Engineer: The target is the Spo0A C-terminal domain-containing protein from Eubacteriales.

Target sequence: MPLKDIILLIQSVSGHPCHKSYYHLALAVYYCCDFQIYHGFCLDRQIYPLISDETELPVKSISRSISRAVCDCWDYGNRKKLDQIASRHLTEKPTPKEFIVYLCSYLMGFSADLMI

Starting binder: SARARSRARRRRLGQEFFLLWKAALIQALRAGEMSEAQFERNWDGIEEWFEEVLRQLEEEARRDRRQ

Here is the predicted structure of the unmutated complex.
């Protein structure tokens, strides 16, 4: 998946696009789409270590960073667009895993319901 | 060294991300999806963040040279 398409999608739902957490979120979506491992239960265990290796930050720091991006999208972002991406009306903030899967599924043209 | 190559890779990856991220901000401004005031704040914030990333990478390099 081209990094540009990932960035455009993430910015479309971001509340504060200057927020540094979005770099880690973009990498997570990139690896999720590239490896097509979103069918497994261990997405966050398989993806976060890859980002950790690339950035040389602890997995815990990557996890917290991505959670902040999800919170920013939920609290300040375009909720209508997020519902379109998820193909459903969201009544509560998605987990980071769900959020990453929604973005990746949208970019790949798959239903997120089949992947969660 | 492996550490020096890792810092160089992170610098290049960060530069590519920030270039594309800033280009997407310009596109949002041109499409009328972002006001000029919002654009200026987001642009300044991204520049400040990237400067901090570069400072951290340089500090790591200085520490490695002392070892």
């Amino acid at each position: 998946m081209p990094l540009k398409d990932i960035i455009l999608l993430i910015q479309s739902v971001s509340g504060h696009p200057c927020h540094k957490s979005y770099y880690h979120l973009a990498l997570a979506v990139y690896y999720c789409c590239d490896f097509q491992i979103y069918h497994g239960f261990c997405l966050d265990r398989q993806i976060y270590p890859l980002i950790s290796d690339e950035t040389e930050l602890p997995v815990k720091s990557i996890s917290r960073s991505i959670s902040r991006a999800v919170c920013d999208c939920w609290d300040y972002g375009n909720r209508k667009k997020l519902d379109q991406i998820a193909s459903r009306h969201l009544t509560e903030k998605p987990t980071p895993k769900e959020f990453i899967v929604y973005l990746c599924s949208y970019l790949m043209g798959f239903s997120a319901d089949l992947m969660i | 060294s492996a550490r020096a190559r890792s810092r160089a890779r992170r610098r290049r990856l960060g530069q590519e991300f920030f270039l594309l991220w800033k280009a997407a901000l310009i596109q949002a401004l041109r499409a009328g999806e972002m006001s000029e005031a919002q654009f200026e704040r987001n642009w300044d914030g991204i520049e400040e963040w990237f400067e901090e990333v570069l400072r951290q990478l340089e500090e790591e390099a200085r520490r490695d040279r002392r070892q």

Analyst: All structures and outcomes here are predicted by a model, not measured.

Engineer: What does the binder mutation L13S do?

Analyst: It is predicted to bind more weakly than the start. L13, on the binder's first helix, rests against target E54. The serine variant has no reliable pose, so lost packing from the shorter side chain is only an inference.

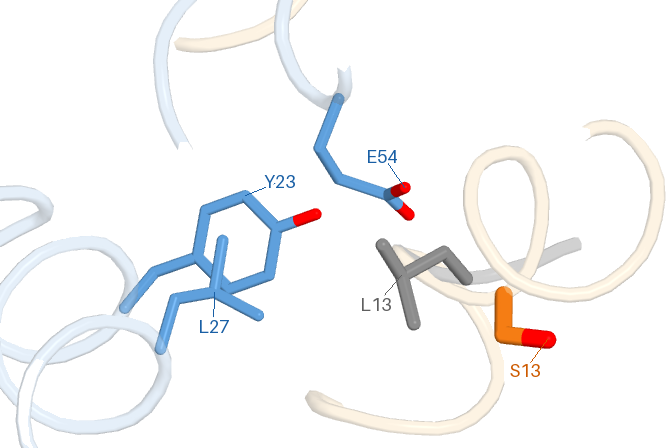
L13S, with the old side chain gray, the new one orange, and target Y23, L27 and E54 blue. Dashes in these pictures mark polar contacts in a single prediction; the description keeps to bonds found in a majority of the models.

Engineer: And L13S together with W49A?

Analyst: The pair also comes out behind the start. W49, on the binder's second helix, lies against target K20 and Y23. Alanine probably cannot cover that surface, though the new placement is uncertain.

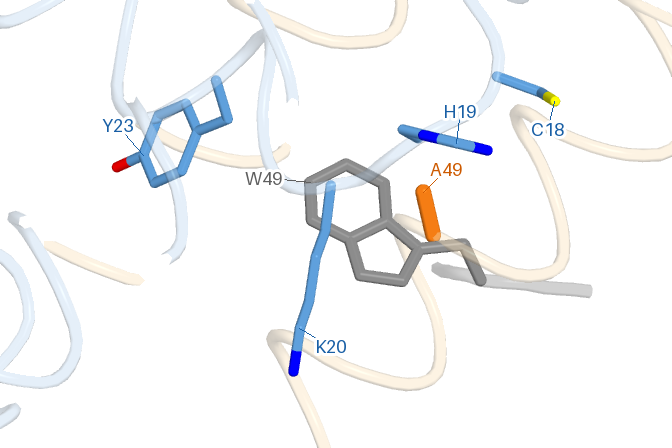
W49A beside target C18, H19, K20 and Y23.

Engineer: How about F17Q with L25F?

Analyst: Predicted binding is weaker. Binder F17 sits among target I7, Y23 and A26, while binder L25 touches target P17. A polar glutamine may suit that largely nonpolar patch poorly, but with two mutations and no dependable pose, neither can be singled out.

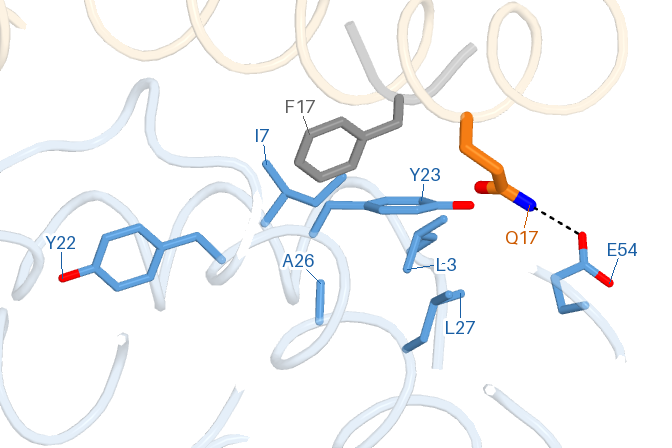
F17Q among target residues including I7, Y23 and A26.

Engineer: What about R10M with W49Y?

Analyst: This variant falls behind in the prediction, with its contacts unresolved. Binder R10 lies against target E54 and E56, forming a salt bridge with the latter that methionine cannot make. Tyrosine also offers target K20 and Y23 a smaller ring. Either change could matter.

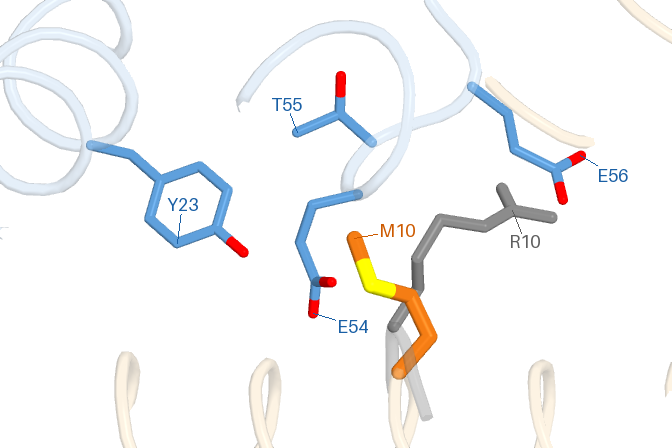
R10M laid onto the earlier design's pose, near target E54, T55 and E56.

Engineer: And L25Y alone?

Analyst: It is predicted to bind more tightly and becomes the best design so far. The tyrosine keeps leucine's contact with target P17 and adds packing and a backbone hydrogen bond to target Q11. Binder I46 and W49 also gain contacts with target P17 and C18, respectively, suggesting a closer fit along that loop.

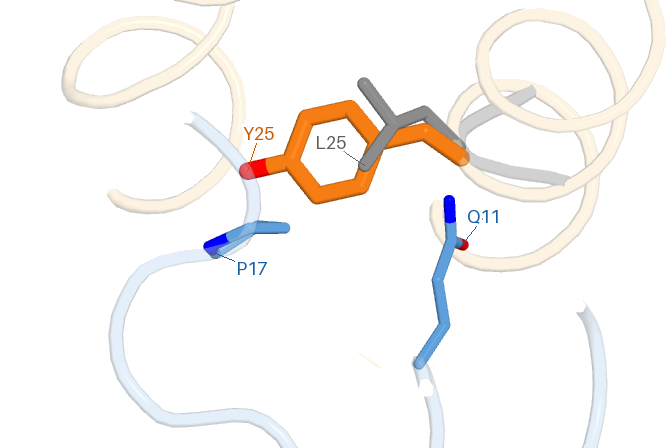
L25Y beside target Q11 and P17.

Engineer: With Y25 carried forward, what does L13S do?

Analyst: It comes out far behind in the prediction. Here binder L13 touches target L27, a nonpolar pairing that serine would probably lose, although no clear pose emerges.

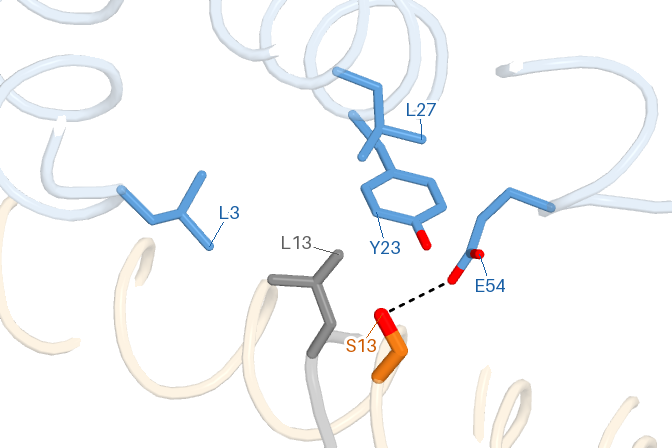
L13S near target L3, Y23, L27 and E54.

Engineer: How does F17M fare?

Analyst: Much weaker binding is predicted. The binder's ring nestles among target L3, I7, Y23 and A26. Methionine cannot be placed with confidence; it is also nonpolar, so the ring's shape and rigidity may be what counts.

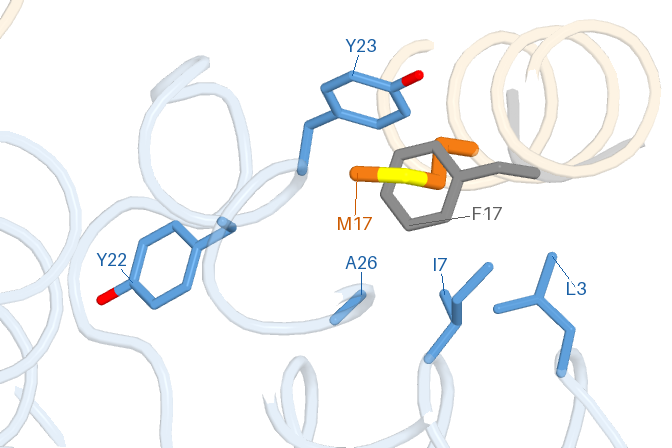
F17M among target L3, I7, Y22, Y23 and A26.

Engineer: What happens with L20F?

Analyst: The prediction puts it behind. Binder L20 touches target L3, K4 and I7, whereas phenylalanine keeps only K4 and adds a backbone hydrogen bond to target Q11. The binder shifts, and its W21 loses its own backbone bond to that glutamine. The ring may be too bulky for the original fit.

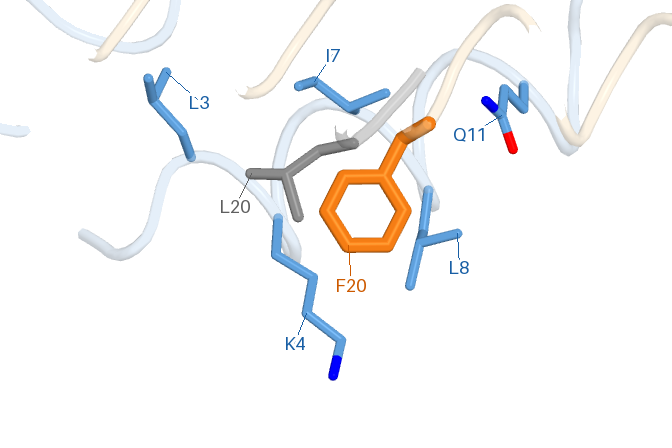
L20F near target L3, K4, I7 and Q11.

Engineer: And L13M with N42V?

Analyst: Together they are predicted to bind more weakly. Beforehand, binder L13 meets target L27, and binder N42 meets target P17 and C18. One side chain becomes more flexible and the other loses its polar amide, but without a trustworthy pose the cause stays open.

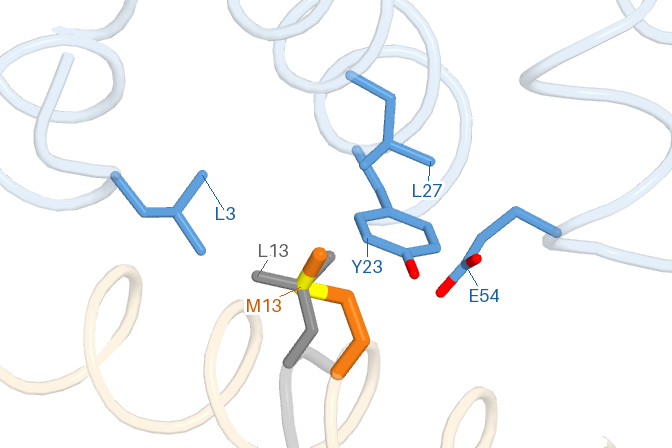
L13M near target L3, Y23, L27 and E54.

Engineer: What does W21N do?

Analyst: It comes out behind in the prediction. Binder W21 spans target I7, I10, Q11, P17 and Y22, with hydrogen bonds to Q11 and the backbone of P17. Asparagine seems too small to cover all that, though its position is uncertain.

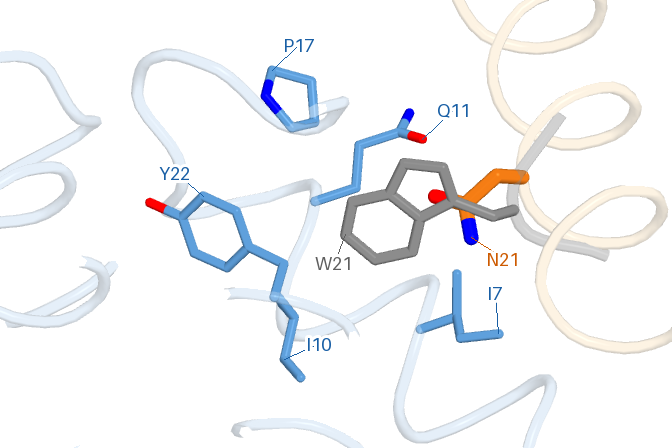
W21N among target I7, I10, Q11, P17 and Y22.

Engineer: How about G14I?

Analyst: This variant is predicted to bind much more tightly and is now the best design so far. Glycine only grazes target Y23, while isoleucine settles against it. Binder R10 and L13 gain packing on target E56 and E54, respectively, although some contacts go, including binder E52's salt bridge to target K20. Isoleucine plausibly fills a gap, and replacing glycine may also steady the first helix.

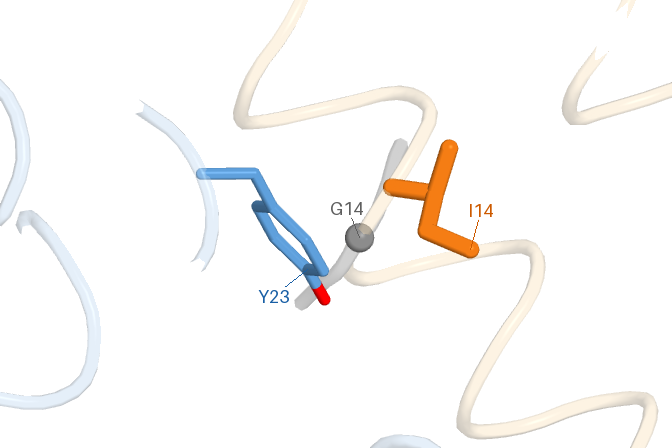
G14I beside target Y23.

Engineer: Keeping I14 and Y25, what about F17M with W21M?

Analyst: Modelled binding is far weaker, with no settled pose. Binder F17 covers target I7, Y23 and A26, and binder W21 covers the neighbouring patch around target Q11 and Y22. Two flexible chains probably replace those broad rings poorly, and methionine lacks tryptophan's side-chain hydrogen-bond donor.

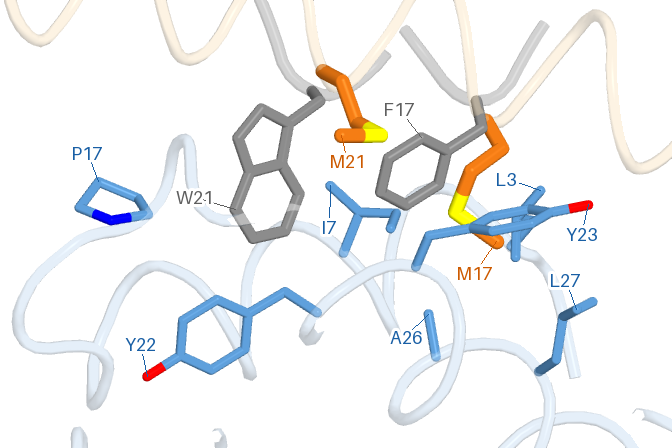
F17M and W21M near target I7, P17, Y22, Y23 and A26.

Engineer: And R9F?

Analyst: It lands far behind in the prediction. Binder R9 forms a salt bridge with target E54. The new arrangement is unclear, but phenylalanine has no charge to pair with that glutamate, which may explain the drop.

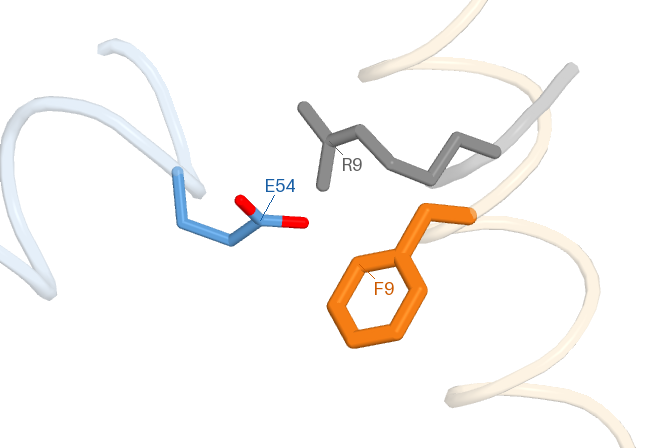
R9F beside target E54.

Engineer: What about L13S with Y25L?

Analyst: The pair comes out ahead in the prediction and becomes the best design so far. Binder position 13 trades packing on target E54 for a hydrogen bond to target Y23. The restored L25 keeps both interactions with target Q11 but leaves target P17. Binder S6 and R9 gain hydrogen bonds to target E56 and the E54 backbone, respectively.

Neither mutation earns the credit alone. However, this sequence differs from the first L13S variant only by I14, so serine may need that neighbour against target Y23.

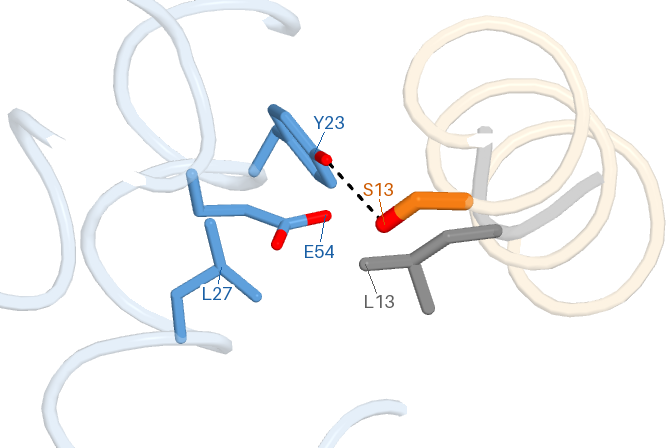
L13S near target Y23, L27 and E54.

Engineer: From that design, how does E33D with W49A fare?

Analyst: It is expected to bind more weakly. Binder position 33, in a loop, makes no lasting target contact either way. Binder W49 lies against target H19, K20 and Y23, while alanine merely brushes target C18 and H19. The missing ring is the likelier cause, though it is not isolated.

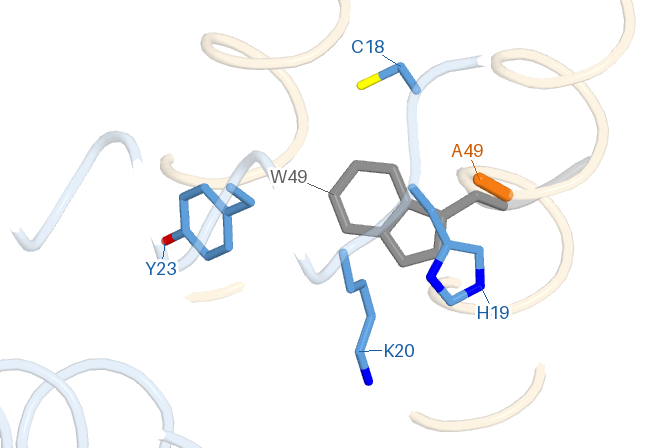
W49A beside target C18, H19, K20 and Y23.

Engineer: What does I46R do?

Analyst: Predicted binding is much weaker. I46, on the binder's second helix, packs against target H19 and makes a backbone hydrogen bond to it. Arginine holds no steady contact and the binder shifts, suggesting that a long, charged chain fits poorly here.

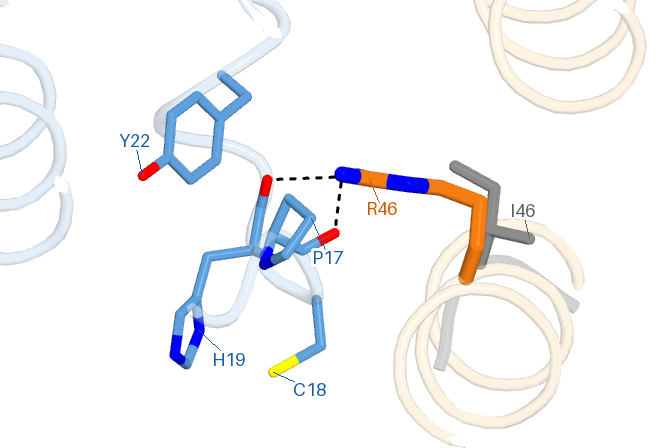
I46R near target P17, C18, H19 and Y22.

Engineer: And W49V?

Analyst: The prediction places it far behind. Valine still touches target H19 and K20 but misses Y23, and binder I46 loses its hydrogen bond to target H19. Binder E60 also comes near the like-charged target E56. Lost coverage and repulsion may both contribute, though the contacts don't clearly explain a larger drop than in the alanine variant.

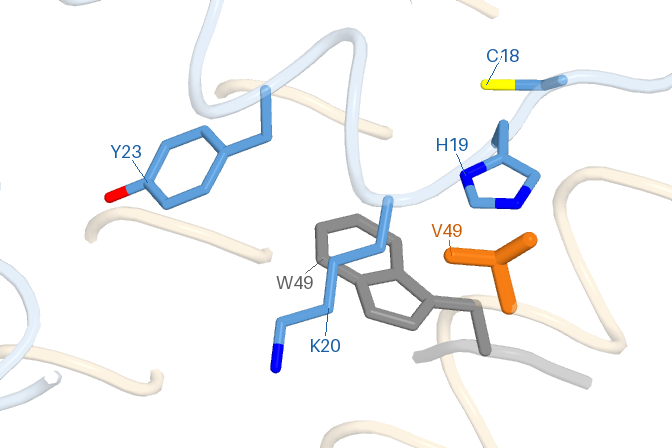
W49V beside target C18, H19, K20 and Y23.

Engineer: How about Q38H with R41F?

Analyst: They are predicted to bind far more weakly. Binder position 38 has no stable target contact either way, and position 41 goes from grazing target P17 to grazing C18. Binder W21 and I46 lose their hold on target H19, while W21 and L25 pick up target P17. That rearrangement may be costly, but the mutated residues' own contacts explain little.

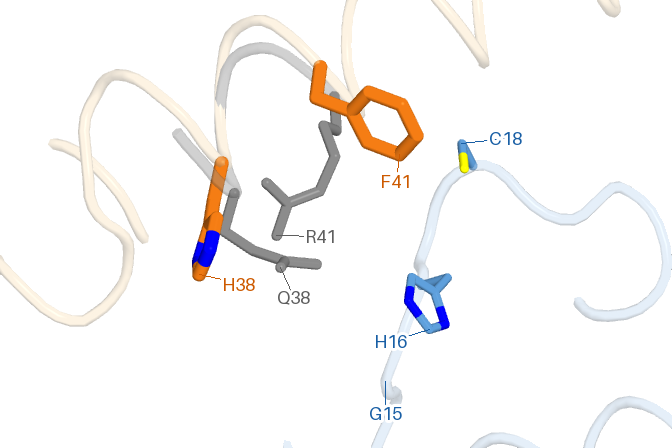
Q38H and R41F with target G15, H16 and C18.

Engineer: Which design is best overall?

Analyst: The variant from L13S with Y25L, which differs from the start only by L13S and G14I. It is predicted to bind much more tightly than the start, with a confidently modelled interface.

Final binder: SARARSRARRRRSIQEFFLLWKAALIQALRAGEMSEAQFERNWDGIEEWFEEVLRQLEEEARRDRRQ

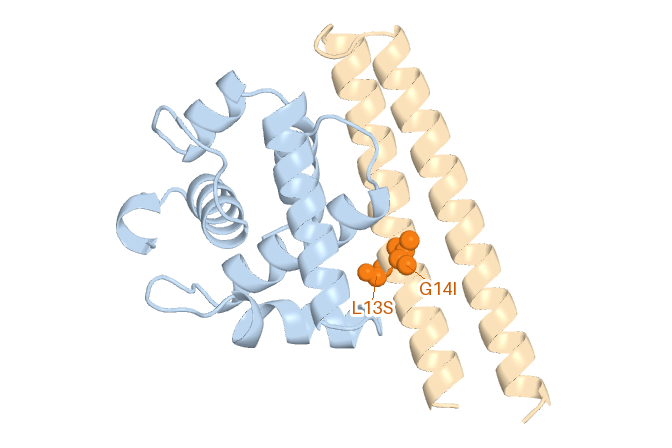
The final complex, with the target pale blue, the binder pale orange, and the L13S and G14I side chains as orange spheres.

Engineer: So what does this target want from a binder?

Analyst: The predictions favor a nonpolar core on the binder's first helix: aromatic F17 against target I7, Y22, Y23 and A26, aromatic W21 around target I10, Q11 and Y22, and leucine at 20 against target L3, K4 and I7. Target Y23 is best served by binder I14, with S13 favored only alongside it. At binder position 25, tyrosine or leucine can meet target Q11, depending on the surrounding sequence.

They also favor positive R9 and R10 on the binder facing target E54 and E56, and, on the second helix, nonpolar I46 and broad W49 around target H19. They disfavor shrinking the core aromatics, removing those positive charges, enlarging position 20 to phenylalanine, putting arginine at 46, or combining Q38H with R41F.